# An antibody Fv against a molybdopterin synthase sulfur carrier subunit

## The starting interface

The starting design was an antibody Fv directed at a bacterial molybdopterin synthase sulfur carrier subunit. All structures and binding outcomes here were predicted by computer, and none was measured.

Target sequence: MLIRVLLFAAARDHAGADSVSVELPAGATVAALHTELSRQLPALTPLLARSAIAVNHDFAEDSLVLSPGDEVAIIPPVSGG

Starting design: VH: QVQLQQSGAELVKPGASVKLSCKASGYTFTKYDMYWVKQRPGQGLEWIGEILPVYGFTNFNEKFKSKATLTVDKSSSTAYMQLSSLTSEDSAVYYCTRDESFDYWGQGTLVTVSA VL: DIQMTQSPASLSVSVGETVTITCRASENVNNYLAWYQQKQGKSPQLLVYAASKLADGVPSRFSGSGSGTQYSLKINSLQSEDFGSYYCQHYYDLPLTFGGGTKLEIK

Predicted complex (target, then binder):
Amino acid sequence: MLIRVLLFAAARDHAGADSVSVELPAGATVAALHTELSRQLPALTPLLARSAIAVNHDFAEDSLVLSPGDEVAIIPPVSGG
Amino acid sequence: QVQLQQSGAELVKPGASVKLSCKASGYTFTKYDMYWVKQRPGQGLEWIGEILPVYGFTNFNEKFKSKATLTVDKSSSTAYMQLSSLTSEDSAVYYCTRDESFDYWGQGTLVTVSA
Amino acid sequence: DIQMTQSPASLSVSVGETVTITCRASENVNNYLAWYQQKQGKSPQLLVYAASKLADGVPSRFSGSGSGTQYSLKINSLQSEDFGSYYCQHYYDLPLTFGGGTKLEIK
């Protein structure tokens, strides 16, 4: 399952891109996404710990199960959330 | 080229409301937060609040939370700030500015609250 | 709230001099710090972000430095167009706050 993750503010700056793609197993959660982002982009790890995750325009809990086609965004502390 | 074009000066009476606009061009409006900043004559800068246009998420300086309302119109790439229950303390220049580092600024809108 | 203390409040200097403006945060802002220049009657303009990164088009005579709670803006070989007001601002956490400003005047 390929998940495209939108990046704003400091997350965009640290990644050098407006988005990144993450490969996850079927049935993976927001928590699994968080872990894989930290692994793929280690420079982002301190910021991710302070950031919220939005799924389909709503803030999401770590336990939320992701589906193919979900819109995911990292919302840093000083970006709209 | 990134530009933030703000609406013209306002002369208003105490107790009224005013809606200021900030039209963005030269970039993808939904990819960057929009921030609003207040500057009173001879004084420093104060952050009012912010809006993330793609989702409409907002944050406010607690001082302005009951004073300011932030909205966007994505189809026209325009951000708005409404200031309510105006007093003389609200007389200032108001700026819109892009992203958390405030990398681009509008030209400012002067609001004068006079009896 | 993180408070930003900026010094000096004003400075009278001549063209060609080197100046340093300082900004102290009440808490660690982790290099999420910007510097702005505001000329009389104009909007602020970004000079430095991330404590030390120059914004596009900013002359190399400007530099930012510091970490933690202590940050500085340095202007080498001051030019006539550099007179105006300077502000620091952190963007580490909400609320975003500015320093009180430094007015740089021609001597």
């Amino acid at each position: 399952m390929l998940i495209r993750v939108l990046l704003f503010a400091a997350a965009r700056d640290h990644a050098g891109a407006d988005s990144v793609s993450v490969e996850l197993p079927a049935g993976a959660t927001v928590a699994a996404l968080h872990t894989e982002l930290s692994r793929q982009l280690p420079a982002l790890t301190p910021l991710l710990a302070r950031s919220a995750i939005a799924v389909n325009h709503d803030f999401a809990e770590d336990s939320l199960v992701l589906s193919p086609g979900d819109e995911v965004a990292i919302i840093p502390p000083v970006s709209g959330g | 080229q990134v530009q933030l074009q703000q609406s013209g000066a306002e002369l208003v009476k105490p107790g009224a409301s005013v809606k200021l606009s900030c039209k963005a061009s030269g970039y993808t409006f939904t990819k960057y937060d929009m921030y609003w900043v207040k500057q009173r004559p001879g004084q420093g800068l104060e952050w009012i609040g912010e809006i993330l246009p793609v989702y409409g998420f907002t944050n406010f300086n607690e001082k302005f939370k009951s004073k300011a309302t932030l909205t966007v119109d994505k189809s026209s790439s325009t951000a708005y700030m409404q200031l309510s229950s105006l007093t003389s303390e609200d007389s200032a220049v108001y700026y819109c500015t892009r992203d958390e580092s405030f990398d681009y600024w509008g030209q400012g809108t002067l609001v004068t609250v006079s009896a | 709230d993180i408070q930003m203390t900026q010094s000096p409040a004003s400075l009278s200097v001549s063209v060609g001099e080197t100046v340093t403006i300082t900004c102290r945060a009440s808490e660690n802002v982790n290099n999420y710090l910007a510097w702005y220049q505001q000329k009389q009657g104009k909007s602020p303009q970004l000079l430095v972000y991330a404590a030390s990164k120059l914004a596009d088009g900013v002359p190399s005579r400007f530099s930012g430095s510091g970490s933690g709670t202590q940050y500085s803006l340095k202007i080498n070989s001051l030019q006539s167009e550099d007179f105006g007001s300077y502000y620091c601002q952190h963007y580490y956490d909400l609320p975003l706050t500015f320093g009180g400003g430094t007015k740089l005047e021609i001597k």

Numbering runs sequentially along each chain, and residues labelled heavy or light belong to the antibody.

Heavy CDR-H2 lay across a largely hydrophobic surface, with Leu52 and Val54 on target Phe8, and Tyr55 and Phe57 around target Ile75. Heavy Lys31 and Asp99 formed salt bridges with target Asp18 and Arg12, respectively. Light Tyr32 met target Ala10 and His14, and light Tyr92 met target Arg50. Both chains gathered around the target's C-terminal tail, Pro77 to Gly81.

## CDR-L3 and the heavy loops

In design 1, light Leu94Ile improved predicted binding. The leucine had packed against target Val78, whereas isoleucine only grazed Pro77 and Val78. Meanwhile, heavy Glu50 and Asn59 gained hydrogen bonds to the tail's backbone, so the new shape may have let the tail settle against the heavy chain. This became the working design, the base for further mutations.

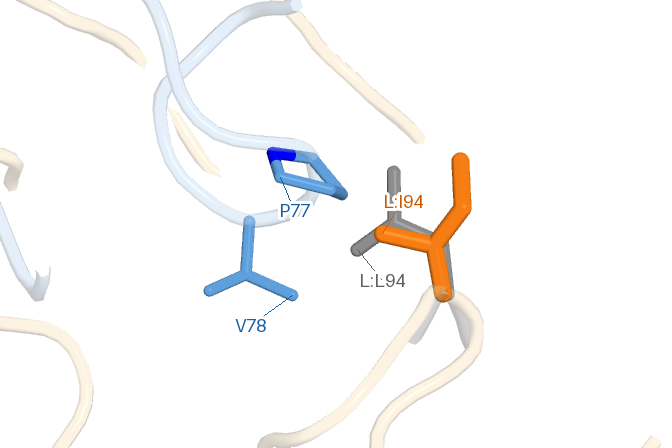
Light Leu94Ile beside target Pro77 and Val78, with the old side chain gray, the new one orange and target residues blue. These views use one predicted model apiece and draw its polar contacts as dashes; only those that persist from model to model count as bonds in the text.

Design 2, heavy Leu52Arg, made the modelled interaction much weaker. Leucine had rested on target Phe8, and with arginine the complex could not be placed reliably. A long, charged side chain probably suited that greasy contact poorly.

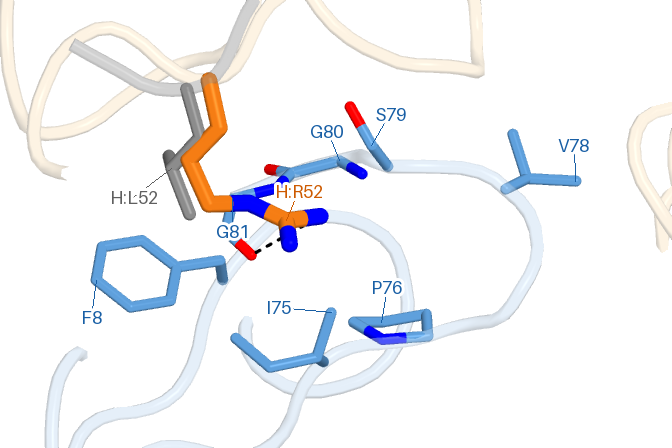
Heavy Leu52Arg near target Phe8, Ile75 and the tail.

Heavy Asp99Glu, design 3, left predicted binding essentially unchanged and was not kept. Either acid in this CDR-H3 position formed the salt bridge to target Arg12. Glutamate also avoided aspartate's close approach to the like-charged target Asp13, with no evident benefit.

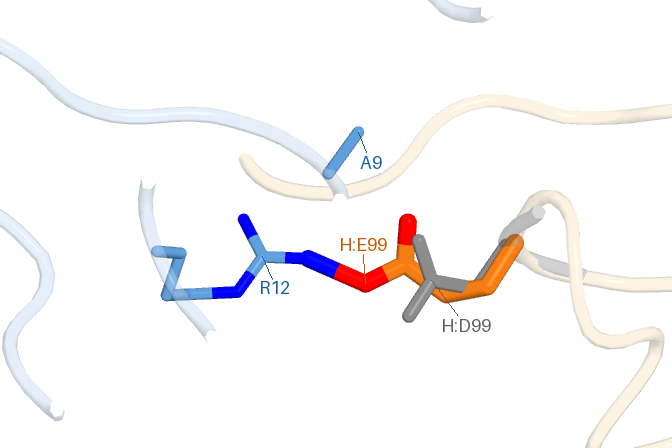
Heavy Asp99Glu with target Ala9 and Arg12.

Predicted binding fell sharply with light Tyr91His in design 4. Both rings made only marginal contact with target Val78, so the contacts did not explain the loss. The tyrosine may have supported the antibody's own loops.

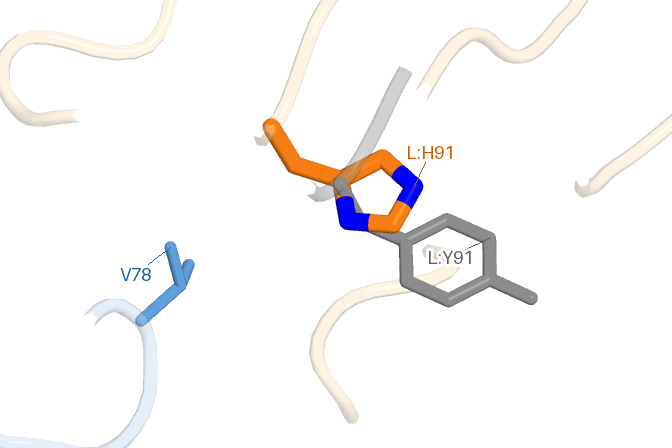
Light Tyr91His beside target Val78.

## CDR-H2 against the sheet and tail

With heavy Phe57Leu, design 5, the modelled interaction got weaker. Phenylalanine had spanned target Ala54, His57, Phe59, Ile75 and Gly80, while leucine reached only Phe59 and Gly80. Hydrophobicity alone apparently could not replace the breadth of the ring.

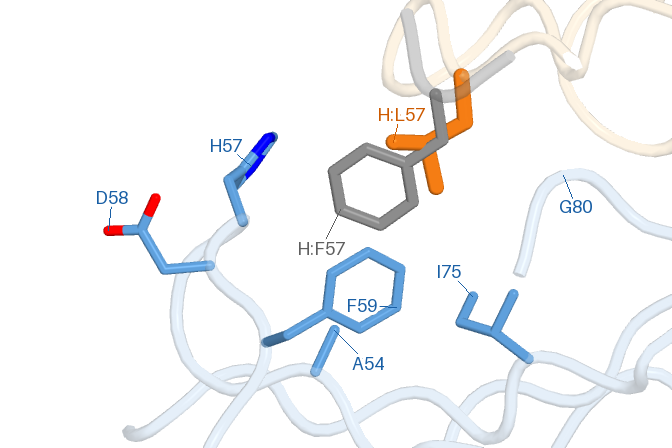
Heavy Phe57Leu among target Ala54, His57, Phe59, Ile75 and Gly80.

Design 6 introduced heavy Glu50Ser, and the modelled interaction got stronger. Glutamate had packed on target Val78 and Ser79 and hydrogen-bonded to the backbone of Ser79 and Gly80; serine hardly reached them. However, the heavy Thr58 backbone now bonded to that of target Gly80, and heavy Asn59 bonded to the target Ser79 backbone. Removing a bulky acid plausibly gave the tail room to lie along CDR-H2. Serine joined light Ile94 in the working design.

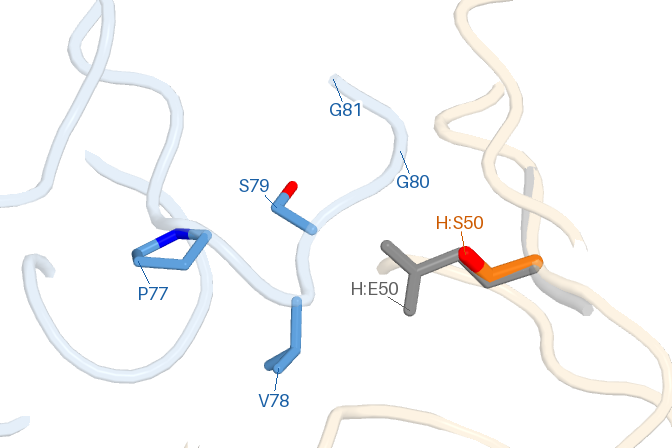
Heavy Glu50Ser beside target Pro77 through Gly81.

## The arginine flanks and the hydrophobic face

Design 7 combined heavy Tyr32Lys with light Tyr92Arg and greatly reduced predicted binding. The tyrosines had packed on target Arg12 and Arg50, respectively, and each replacement put a positive charge beside that arginine. Light position 92 kept its backbone hydrogen bond to Arg50, but heavy Lys31 lost its bond to Arg12. Repulsion was a likely cause, although neither mutation was tested alone.

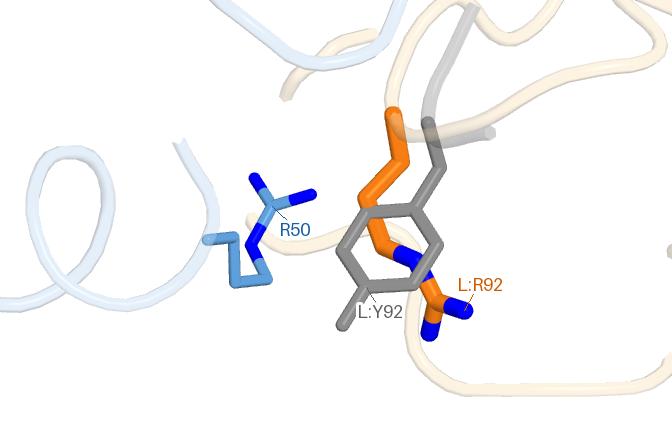
Light Tyr92Arg beside target Arg50.

Light Asp93Glu made no real difference to predicted binding in design 8 and was set aside. Aspartate had skimmed target Arg50, Pro77 and Val78. The longer glutamate remained peripheral and formed no salt bridge with Arg50.

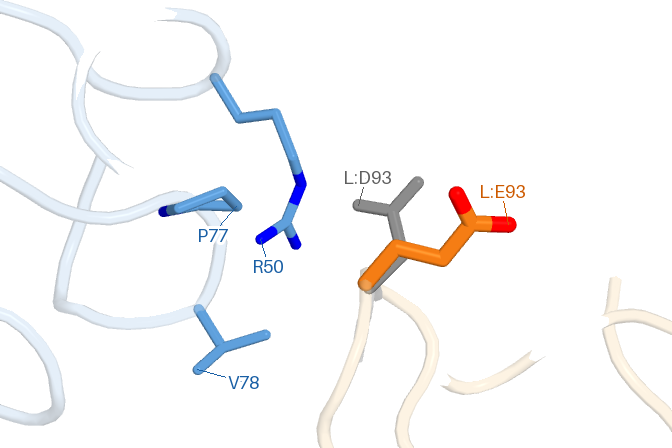
Light Asp93Glu near target Arg50, Pro77 and Val78.

In design 9, heavy Leu52Arg together with heavy Asn59Leu left the modelled interaction far weaker. No dependable pose emerged. Leucine could not have reproduced asparagine's side-chain hydrogen bonds to the backbone of target Pro77 and Ser79. However, the arginine near target Phe8 had been enough for a large loss by itself, so the leucine's effect remained unknown.

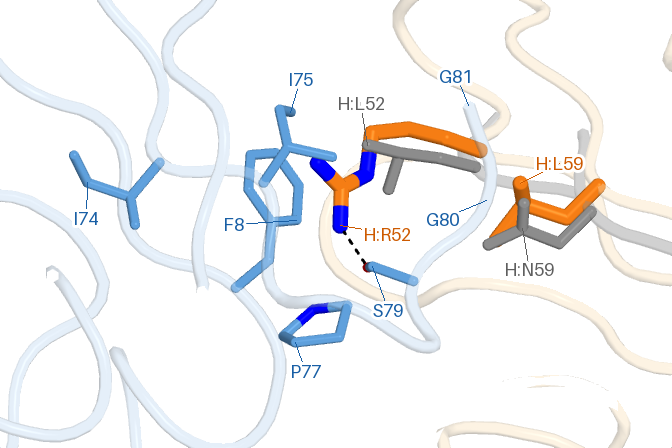
Heavy Asn59Leu and Leu52Arg near target Phe8, Ile75 and the tail.

Heavy Tyr32Gln and heavy Phe57Val, paired in design 10, also reduced predicted binding severely. The mutations removed one ring from target Arg12 and another from the patch around target Ile75, and the resulting pose was too uncertain to interpret. The loss was consistent with the earlier leucine result at heavy position 57, but could not be assigned to valine alone.

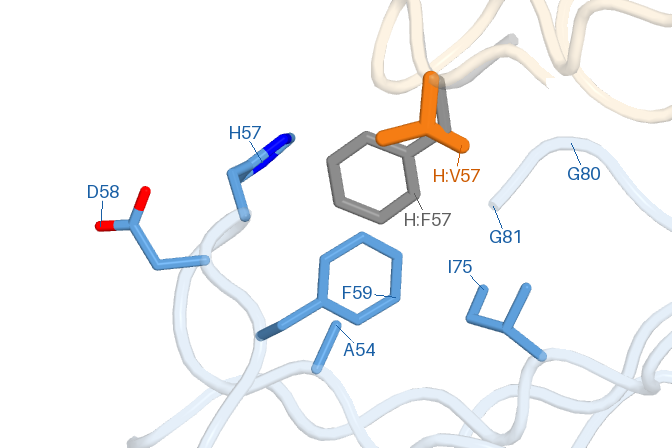
Heavy Phe57Val near target Ala54, His57, Phe59 and Ile75.

## CDR-L1 at the helices

Design 11, light Tyr32Leu, weakened the modelled interaction. Tyrosine had packed on target Ala10 and hydrogen-bonded to His14, whereas leucine merely brushed target Arg50. The backbone bond between heavy Thr58 and target Gly80 also disappeared. This site seemed to need tyrosine's reach and polar tip.

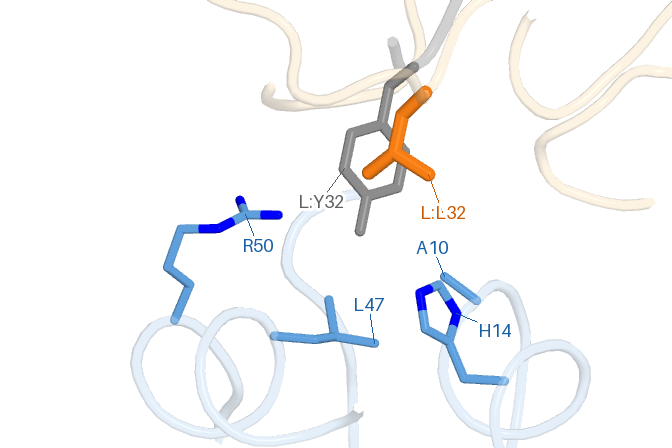
Light Tyr32Leu among target Ala10, His14, Leu47 and Arg50.

## Around the C-terminal tail

Predicted binding dropped steeply in design 12, which carried heavy Ser50Asp and light Tyr91Gln. Aspartate gained a hydrogen bond to the target Gly80 backbone, while heavy Thr58 lost its own. Glutamine, like tyrosine, scarcely touched target Val78. Both restoring an acid and removing the tyrosine were plausible causes, given the earlier designs, but their effects could not be separated.

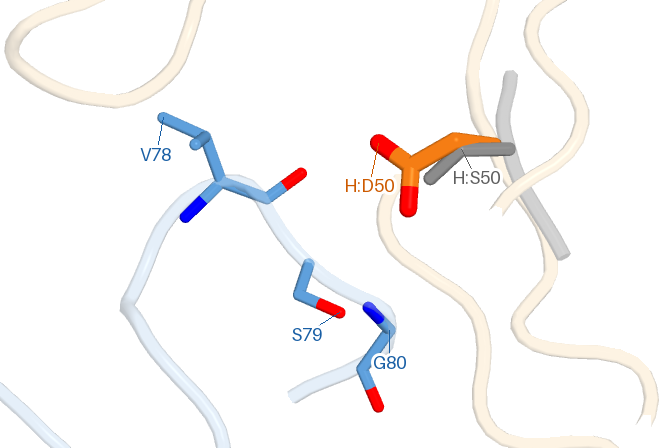
Heavy Ser50Asp beside target Val78, Ser79 and Gly80.

Heavy Asn59Tyr reduced predicted binding in design 13. The ring packed along the whole tail and hydrogen-bonded to the target Gly81 backbone. In exchange, asparagine's bonds to target Pro77 and Ser79 were lost, as was a bond from heavy Asp33 to target Gly80. The added bulk may have shifted the tail from a more favorable position.

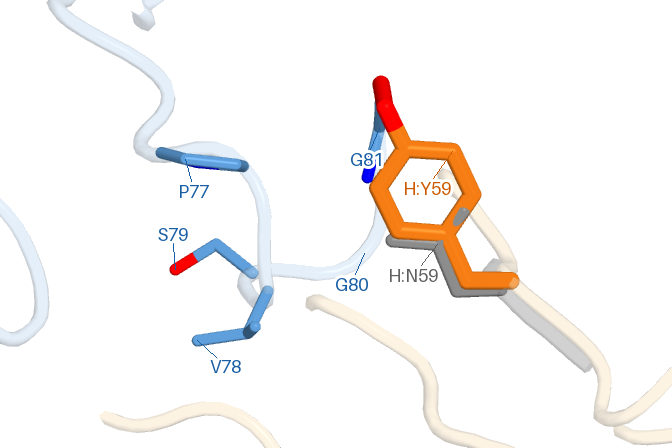
Heavy Asn59Tyr along target Pro77 through Gly81.

Design 14 paired heavy Tyr35Phe with heavy Asn59Thr, and predicted binding improved. Position 35 traded a hydrogen bond to the target Val78 backbone for packing against that residue, and heavy Ser50 took up bonding to the same backbone. Threonine packed on target Gly80 without asparagine's hydrogen bonds, while heavy Asp33, Phe57 and Thr58 lost their contacts with Gly80. A better fit around Val78 may have outweighed those losses, though neither mutation could be credited separately. Both entered the working design.

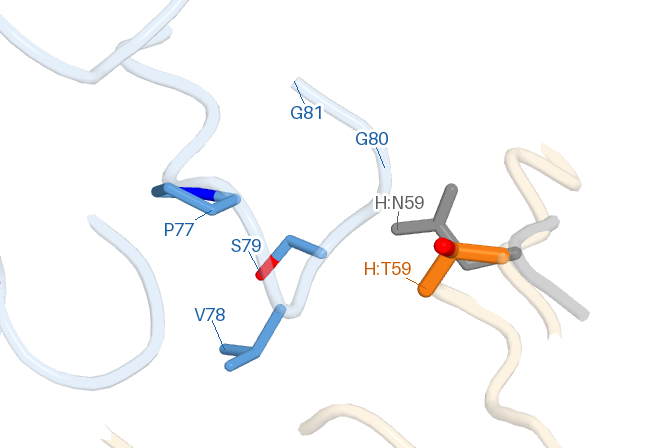
Heavy Asn59Thr along target Pro77 through Gly81.

The modelled interaction got weaker with heavy Ser50Val, design 15. Valine packed on target Ser79 but had no hydroxyl to maintain the bond to the Val78 backbone. Heavy Phe57 gained contact with the tail's glycines, while heavy Tyr55 lost target Ile75 and heavy Thr59 lost Gly80. Position 50 appeared to suit a small, uncharged, polar residue.

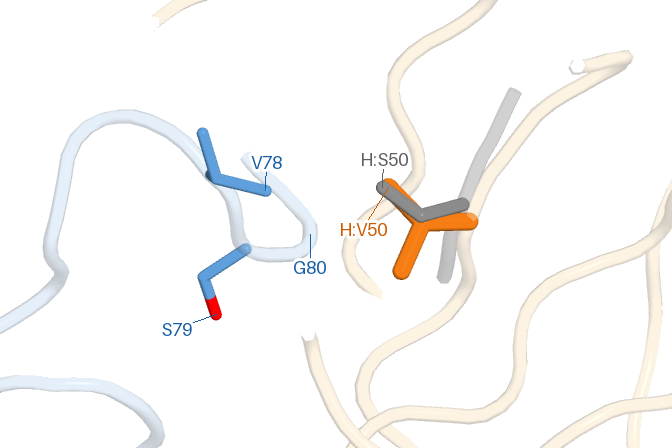
Heavy Ser50Val beside target Val78, Ser79 and Gly80.

Design 16 reversed a charge with heavy Asp33Lys, and predicted binding was greatly reduced. Aspartate had packed against and hydrogen-bonded to target Ser79; lysine yielded no trustworthy pose. It could not accept a hydrogen bond as aspartate could, and was probably too long for the space.

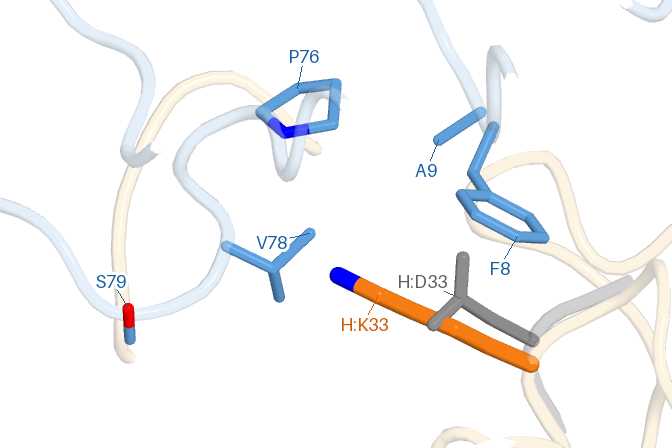
Heavy Asp33Lys near target Phe8, Ala9, Val78 and Ser79.

Heavy Phe35Leu gave a weaker modelled interaction in design 17. Leucine barely reached target Val78, where the ring had packed, and heavy Ser50 exchanged its hydrogen bond to Val78 for simple packing. Small gains elsewhere, including heavy Leu52 against target Ser79, did not compensate. The ring probably helped hold Val78 in place.

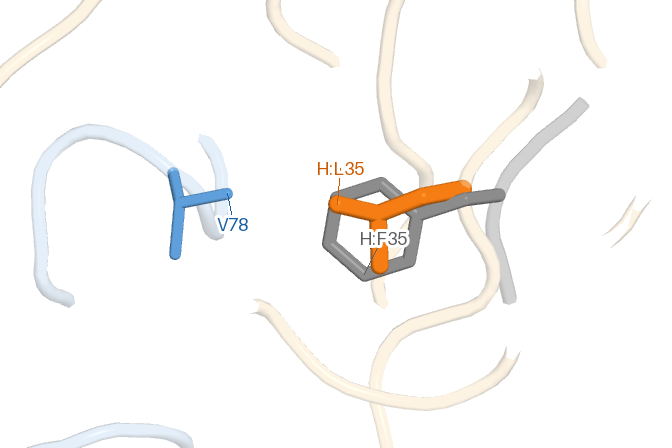
Heavy Phe35Leu beside target Val78.

In design 18, light Ile94Pro left predicted binding about the same. Proline packed on target Pro77, which isoleucine had only grazed, and heavy Thr59 switched from packing on target Gly80 to bonding with its backbone. The closer contact brought no clear advantage, so isoleucine stayed.

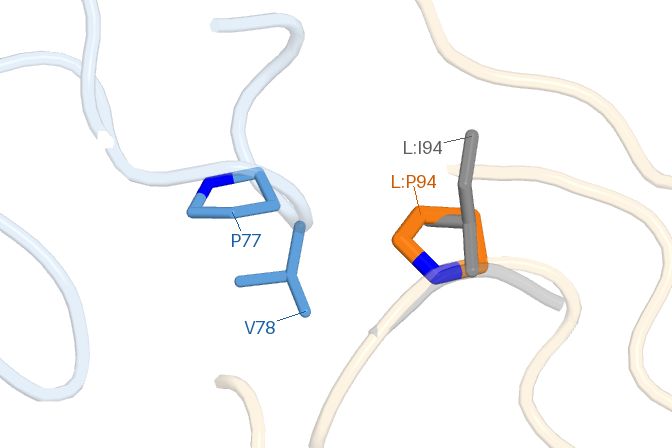
Light Ile94Pro beside target Pro77 and Val78.

## The resulting complex

The best was design 14, carrying light Leu94Ile and heavy Glu50Ser, Tyr35Phe and Asn59Thr. Its predicted binding was far stronger than that of the starting design, and its interface was modelled with confidence.

Final design: VH: QVQLQQSGAELVKPGASVKLSCKASGYTFTKYDMFWVKQRPGQGLEWIGSILPVYGFTTFNEKFKSKATLTVDKSSSTAYMQLSSLTSEDSAVYYCTRDESFDYWGQGTLVTVSA VL: DIQMTQSPASLSVSVGETVTITCRASENVNNYLAWYQQKQGKSPQLLVYAASKLADGVPSRFSGSGSGTQYSLKINSLQSEDFGSYYCQHYYDIPLTFGGGTKLEIK

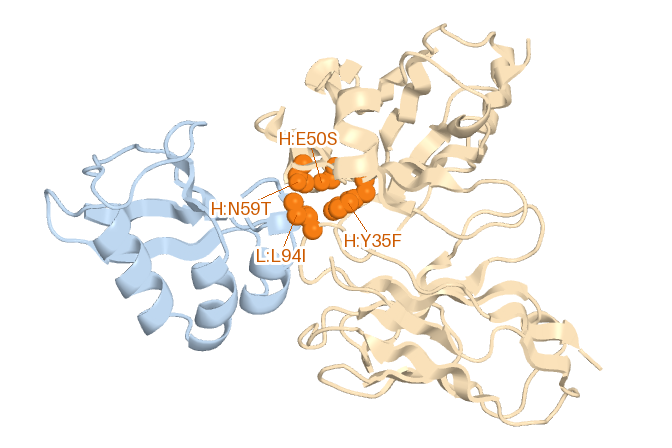
The whole final complex, with the target pale blue, the antibody pale orange and side chains differing from the start as orange spheres.

## What this target wants from a binder

The predictions favored a close but uncrowded fit around the target's tail, where all the retained mutations lay. That meant an aromatic ring at heavy 35 against target Val78, serine at heavy 50 and aspartate at heavy 33 beside target Ser79. Compact threonine at heavy 59 was favored in combination with heavy Phe35, and isoleucine or proline suited light 94.

On the hydrophobic face, they favored leucine at heavy 52 over target Phe8 and a broad ring at heavy 57 over target Ala54, Phe59 and Ile75. At the flanks, either acid served at heavy 99 opposite target Arg12, and tyrosine was preferred at light 32. Light Tyr91 seemed worth preserving despite its minimal target contact. Heavy Lys31, Val54, Tyr55 and Glu100 also contributed contacts but were never varied.

The predictions argued against positive charges at heavy 33 or 52, or at heavy 32 and light 92 together, beside the target's arginines. They also disfavored replacing the contacting rings with smaller aliphatic side chains, and placing glutamate or valine at heavy 50 or tyrosine at heavy 59. Extra contacts at the mutated residue were a poor guide on their own, since predicted gains tended to come with changes in how neighboring residues held the tail.